The target was a CheW-like domain-containing protein.

Target sequence: MPAPALERIHALELPLHGATLLVPSANVAEVVNVGDFTPVPLAPGWLLGVTPWRTLAVPVVSFEALMGGTVTTPTPSSKVVILYPLPGRRDWEFYGLLTHAEPHPQTVDSALALAATSAELPDTPYVAAGLKLGGRLLVIPDLEALKKAFYP

Starting minibinder sequence: MSILERVIERVRETLGDEAVEFFMKFDLSIIKILVRVWIMLGLENEEEFIREAVEQKREVWEENRDRFRR

All structures and binding outcomes described here were estimated by computation, and none has been measured.

The first mutant, L41F, changed a leucine on the binder's second helix that rested against target W46 and F150. It was predicted to associate with the target less readily than the working design, at this point the starting sequence. The complex could not be modelled reliably, so I could only suspect that a rigid ring was too bulky for the space beside those aromatic residues. The leucine stayed.

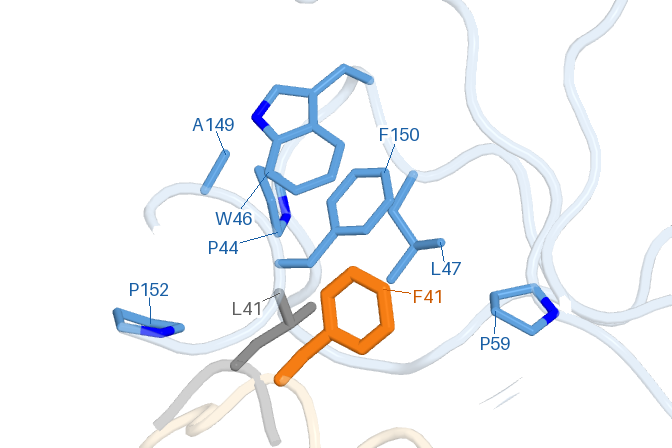
L41F near target W46, L47 and F150, with the old side chain in gray, the new one in orange and target residues in blue. Throughout, dashed lines are the polar contacts of just the one model drawn; the description keeps to bonds found in a majority of the models.

A53V enlarged an alanine on the binder's third helix that only grazed target P41. In the prediction, this mutant seemed to bind more strongly than the working design. The valine sat properly against P41, and its extra methyl groups probably closed a small gap beside the nonpolar proline ring. A53V was carried forward.

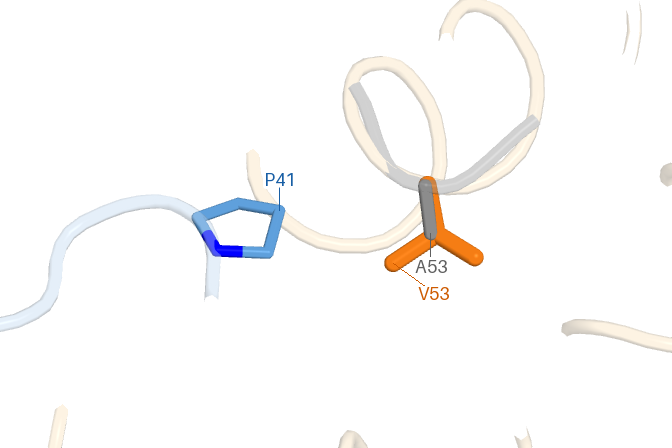
A53V beside target P41.

L41M put a flexible methionine in place of the leucine lying against target W46 and F150. The sequence containing it was predicted to bind with about the same tightness as the working design. Methionine met target P44, W46 and L47, while binder I30 lost its contact with target P52. An unbranched hydrophobic chain could apparently adapt to the site without adding anything overall, and the change was not kept.

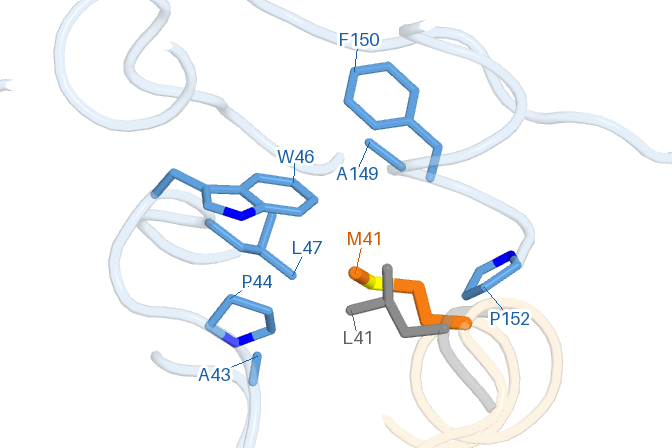
L41M among target P44, W46, L47 and F150.

Q56T shortened a third-helix glutamine that made a hydrogen bond to the backbone of target P39. Against the working design, the computed outcome was a large loss of binding, and no trustworthy placement of the binder emerged. Threonine can form hydrogen bonds too, but its hydroxyl probably lay too close to the helix to span the distance that glutamine covered.

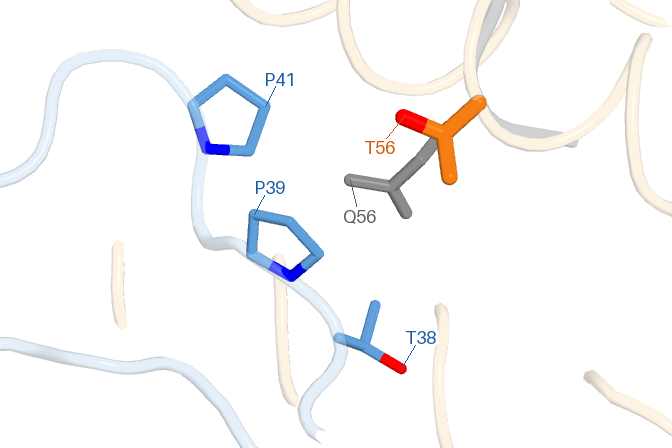
Q56T near target T38, P39 and P41.

L41V placed a smaller side chain where the leucine met target W46 and F150. When it was introduced into the working design, predicted binding declined sharply. There was no dependable model of the complex to inspect. Valine is shorter than leucine and branches at the beta carbon, next to the backbone, so it may have both underfilled the site and suited the helix less well.

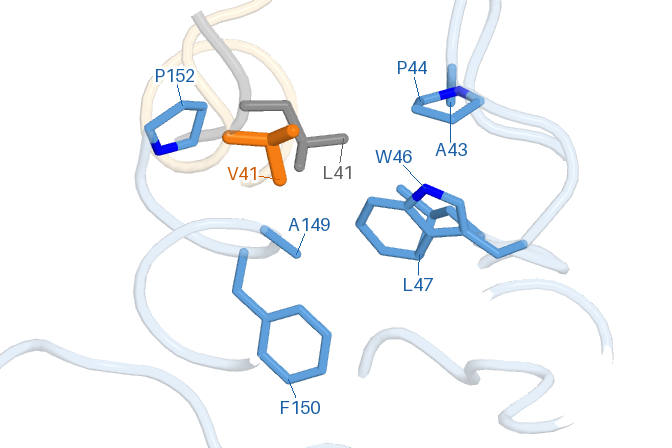
L41V with target P44, W46 and F150 around it.

Q56Y exchanged the glutamine bonded to the backbone of target P39 for a tyrosine. This mutant was predicted to associate far less readily than the working design. The ring lay against target T38 and P39, but the hydrogen bond was gone. I took this to mean that covering more surface did not make up for a well-placed polar contact.

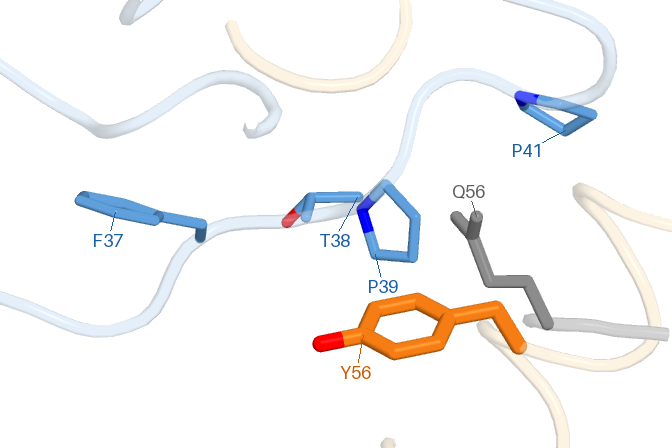
Q56Y alongside target F37, T38, P39 and P41.

R36I removed a second-helix arginine that leaned on target E93 and formed a salt bridge with it. As modelled, the mutant seemed to bind less strongly than the working design. Isoleucine found no lasting contact with the target, presumably because it had neither the length nor the positive charge to engage the glutamate.

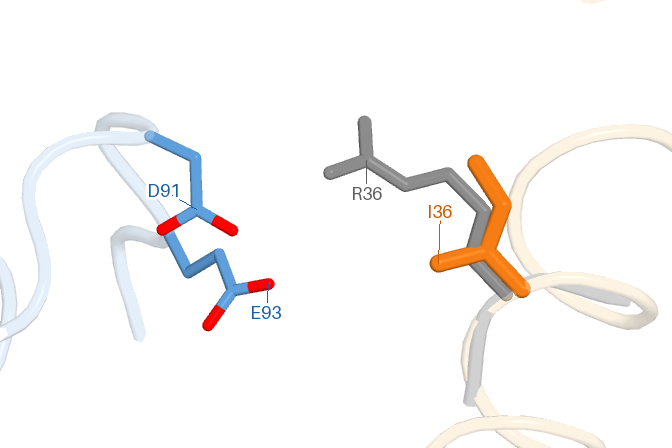
R36I near target D91 and E93.

L41I replaced the leucine against target W46 and F150 with its isomer. The resulting sequence was predicted to bind much more loosely than the working design. Isoleucine only brushed target A43, P44, L47, F150 and P152, although binder L43 picked up a contact with target L42. Since size and hydrophobicity were essentially unchanged, shape was the likely cause, with isoleucine sharing valine's branch next to the backbone.

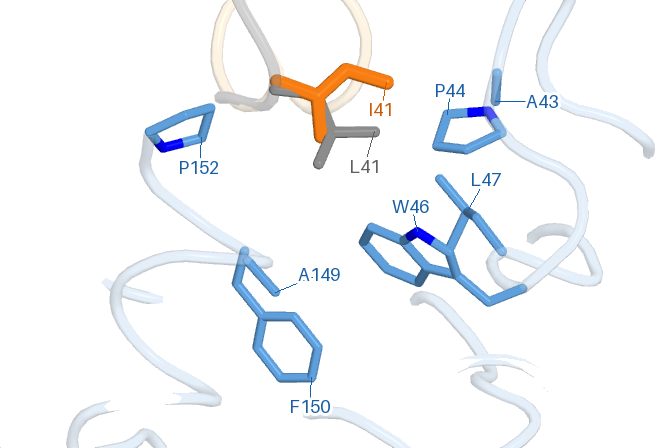
L41I among target A43, P44, W46, L47, F150 and P152.

Q56L swapped the glutamine that bonded to the backbone of target P39 for a nonpolar residue of similar size. The predicted result, relative to the working design, was a loss. Leucine settled against target P39 and P41, and binder I30 came away from target V50. It cost less than threonine or tyrosine had, but all three results suggested that the glutamine's hydrogen bond was worth preserving.

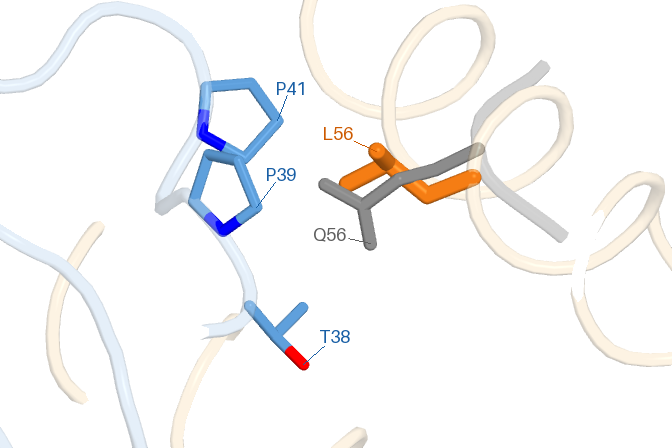
Q56L beside target T38, P39 and P41.

N45Y changed an asparagine in a binder loop that made only glancing contact with target L42. With this change in the working design, computed binding declined. The tyrosine did no more than skim L42 either, so the contacts did not explain the result. Asparagine readily adopts turn conformations that most residues avoid, and the loop may have depended on that.

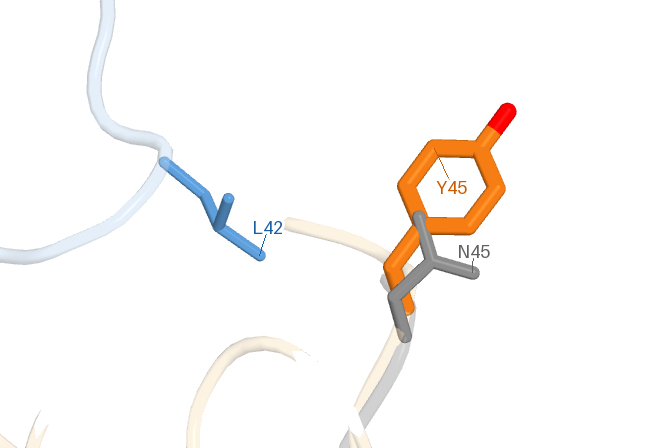
N45Y next to target L42.

R36D reversed the charge of the arginine paired with target E93. The mutant was predicted to associate less readily than the working design. Aspartate made no persistent contact with the target. Repulsion from the acidic surface was possible, but neutral isoleucine had fared similarly, so losing the arginine's interaction with E93 was the simpler explanation for both.

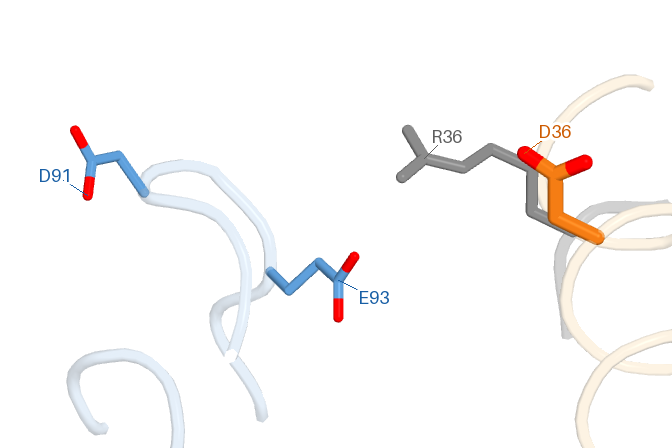
R36D with target D91 and E93 nearby.

K32A trimmed a second-helix lysine that had no stable contact with the target. In the prediction, it seemed to bind about as strongly as the working design. Alanine also stayed clear of the target, and although binder I30 lost its packing against target V50 and P52, there was no evident net cost. The lysine probably contributed little, but it was left in place.

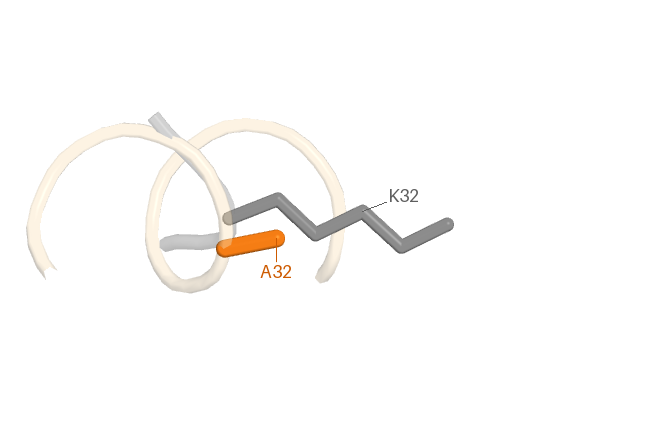
K32A, with no target residue close enough to be drawn.

I30F put an aromatic ring in place of a second-helix isoleucine nestled against target T38, V50 and P52. The sequence containing it was predicted to bind far more loosely than the working design. No convincing bound arrangement was found, which left crowding of this patch by the larger ring as a plausible guess.

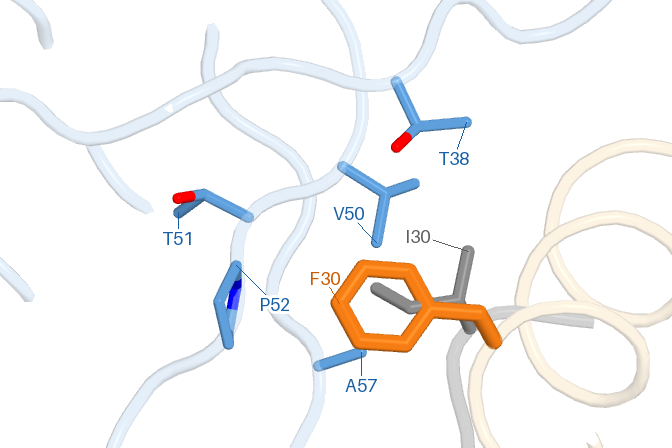
I30F near target T38, V50, P52 and A57.

L34F, one helical turn along, changed the leucine that lay across target T38, V40 and V50. Compared with the working design, the computed outcome was a heavy loss. The binder's position on the target was again uncertain. These target residues may already have fitted closely around the leucine, leaving no room for a broad, flat ring.

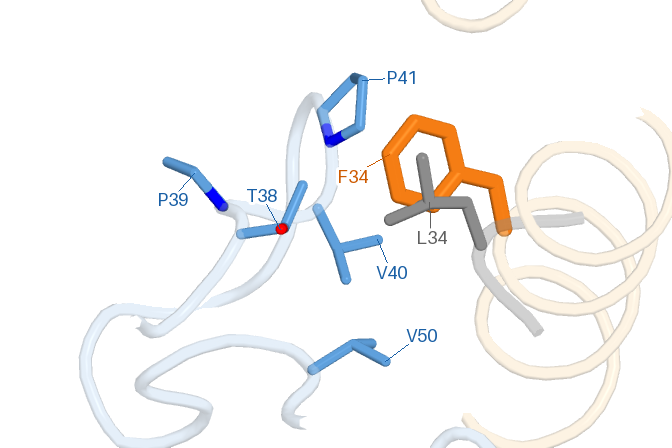
L34F among target T38, V40, P41 and V50.

W38F reduced the size of a second-helix tryptophan that lightly touched target P41 and L42. When it was introduced into the working design, predicted binding improved greatly. Phenylalanine itself only grazed L42, but binder I33 now reached target P59, and binder L43 closed onto target L42. The benefit therefore looked indirect, as though the bulky indole had kept neighbouring residues from seating fully. W38F joined A53V in the working design.

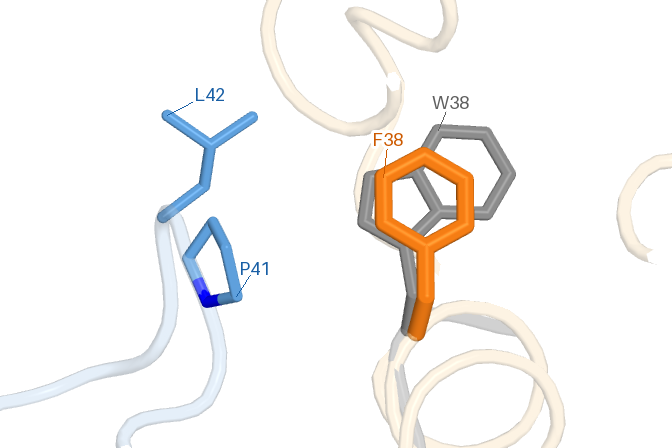
W38F beside target P41 and L42.

R70Q neutralized the side chain of the binder's C-terminal arginine, which had no regular partner on the target. This mutant was predicted to associate much less readily than the updated working design. Glutamine found no partner either, and binder I33 lost its contact with target P59. The local contacts offered no explanation for so large an effect, and the arginine was retained.

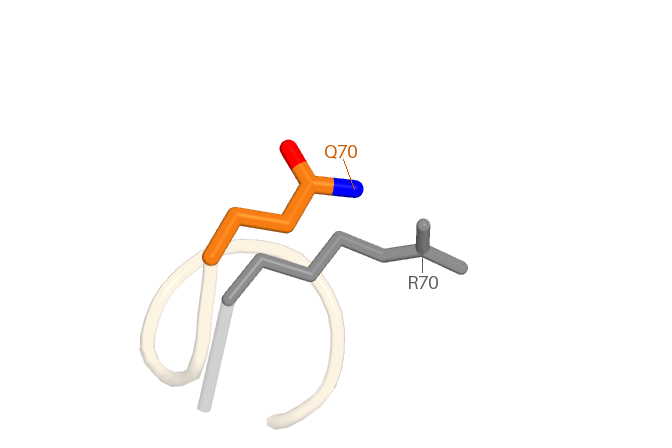
R70Q, with no target residue near enough to appear.

L41V was then made in the A53V+W38F background, where the leucine still rested on target W46 and F150. As modelled, it seemed to bind far less strongly than the working design. Valine merely skimmed target P44, W46, A149, F150 and P152. Binder V37 gained target L47, but binder I30 lost target V50 and P52, and binder I33 lost target P59. A short, beta-branched residue here may have shifted the whole helix on the target.

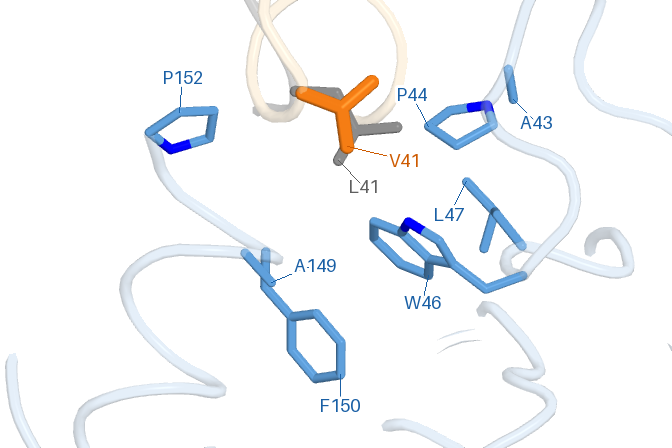
L41V among target P44, W46, A149, F150 and P152.

I33F enlarged a second-helix isoleucine in contact with target V50, A57, P59 and E93. The sequence carrying it was predicted to bind much more loosely than the working design. The ring still met V50, A57 and P59, but no longer E93. Binder I30 and L34 both came off target V50, and I30 also left target P52, suggesting that the phenylalanine propped the helix away from the surface.

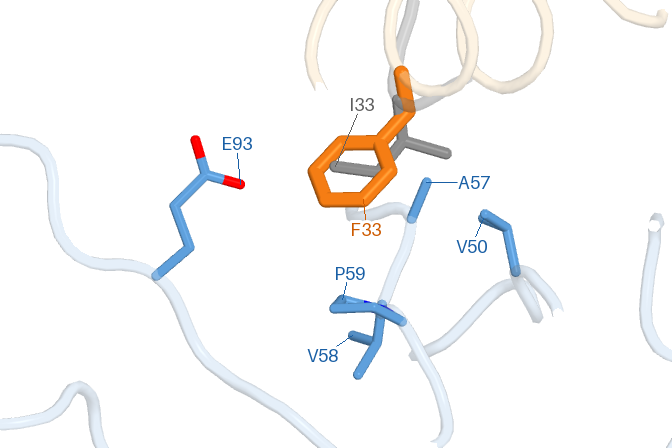
I33F near target V50, A57, P59 and E93.

I33G removed that same side chain from its place against target V50, A57, P59 and E93. With the working design as the comparison, the predicted outcome was a gain. Glycine scarcely reached V50 and A57, yet binder V37 now packed against target L47, and binder L41 against target A43. Glycine usually destabilizes a helix, but here the lack of bulk probably let the helix settle closer, the converse of what phenylalanine appeared to do. I33G was kept.

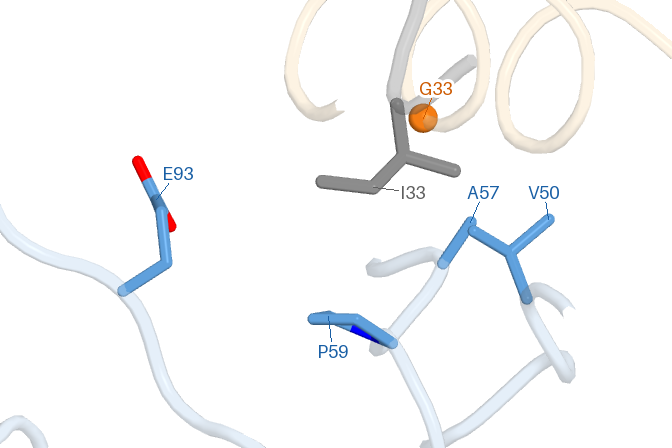
I33G with target V50, A57, P59 and E93 around it.

The best design of the series was therefore I33G+W38F+A53V. It was predicted to bind far better than the starting sequence, and its interface was modelled with confidence.

Final sequence: MSILERVIERVRETLGDEAVEFFMKFDLSIIKGLVRVFIMLGLENEEEFIREVVEQKREVWEENRDRFRR

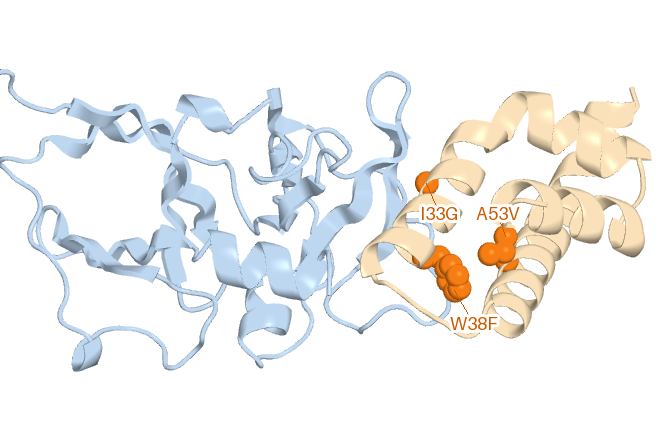
The whole final complex, with the target in pale blue, the binder in pale orange and the changes I33G+W38F+A53V marked by orange spheres.

For this target, the predictions favored a largely hydrophobic binder face built from medium-sized, nonaromatic side chains on the second helix. Binder I30 and L34 covered the target patch around T38 and V50, binder V37 met target V40, L47 and P59, and binder M40 lay against target F150 and Y151. Binder position 41, beside target W46 and F150, did best with leucine or methionine. The beta-branched valine and isoleucine were strongly disfavored there, and phenylalanine was disfavored at binder positions 30, 33, 34 and 41. Less bulk was preferred at 33 and 38, where glycine and phenylalanine, respectively, seemed to let other residues pack more closely.

On the target's proline-rich loop, the predictions favored enclosing P41 with binder F49, E52 and a valine at 53, while binder L43 and E48 covered target L42. They also favored keeping glutamine at binder position 56 for its hydrogen bond to the backbone of target P39. Arginine at binder position 36 was preferred to a nonpolar or acidic residue, although its salt bridge to target E93 was not among the steady contacts of the final model. Binder N45 and R70 were better left alone, for reasons the interface did not reveal. Added bulk helped only as a small step into an apparent gap, so the predictions favored judging each side chain by how well it let the rest of the binder sit on the target.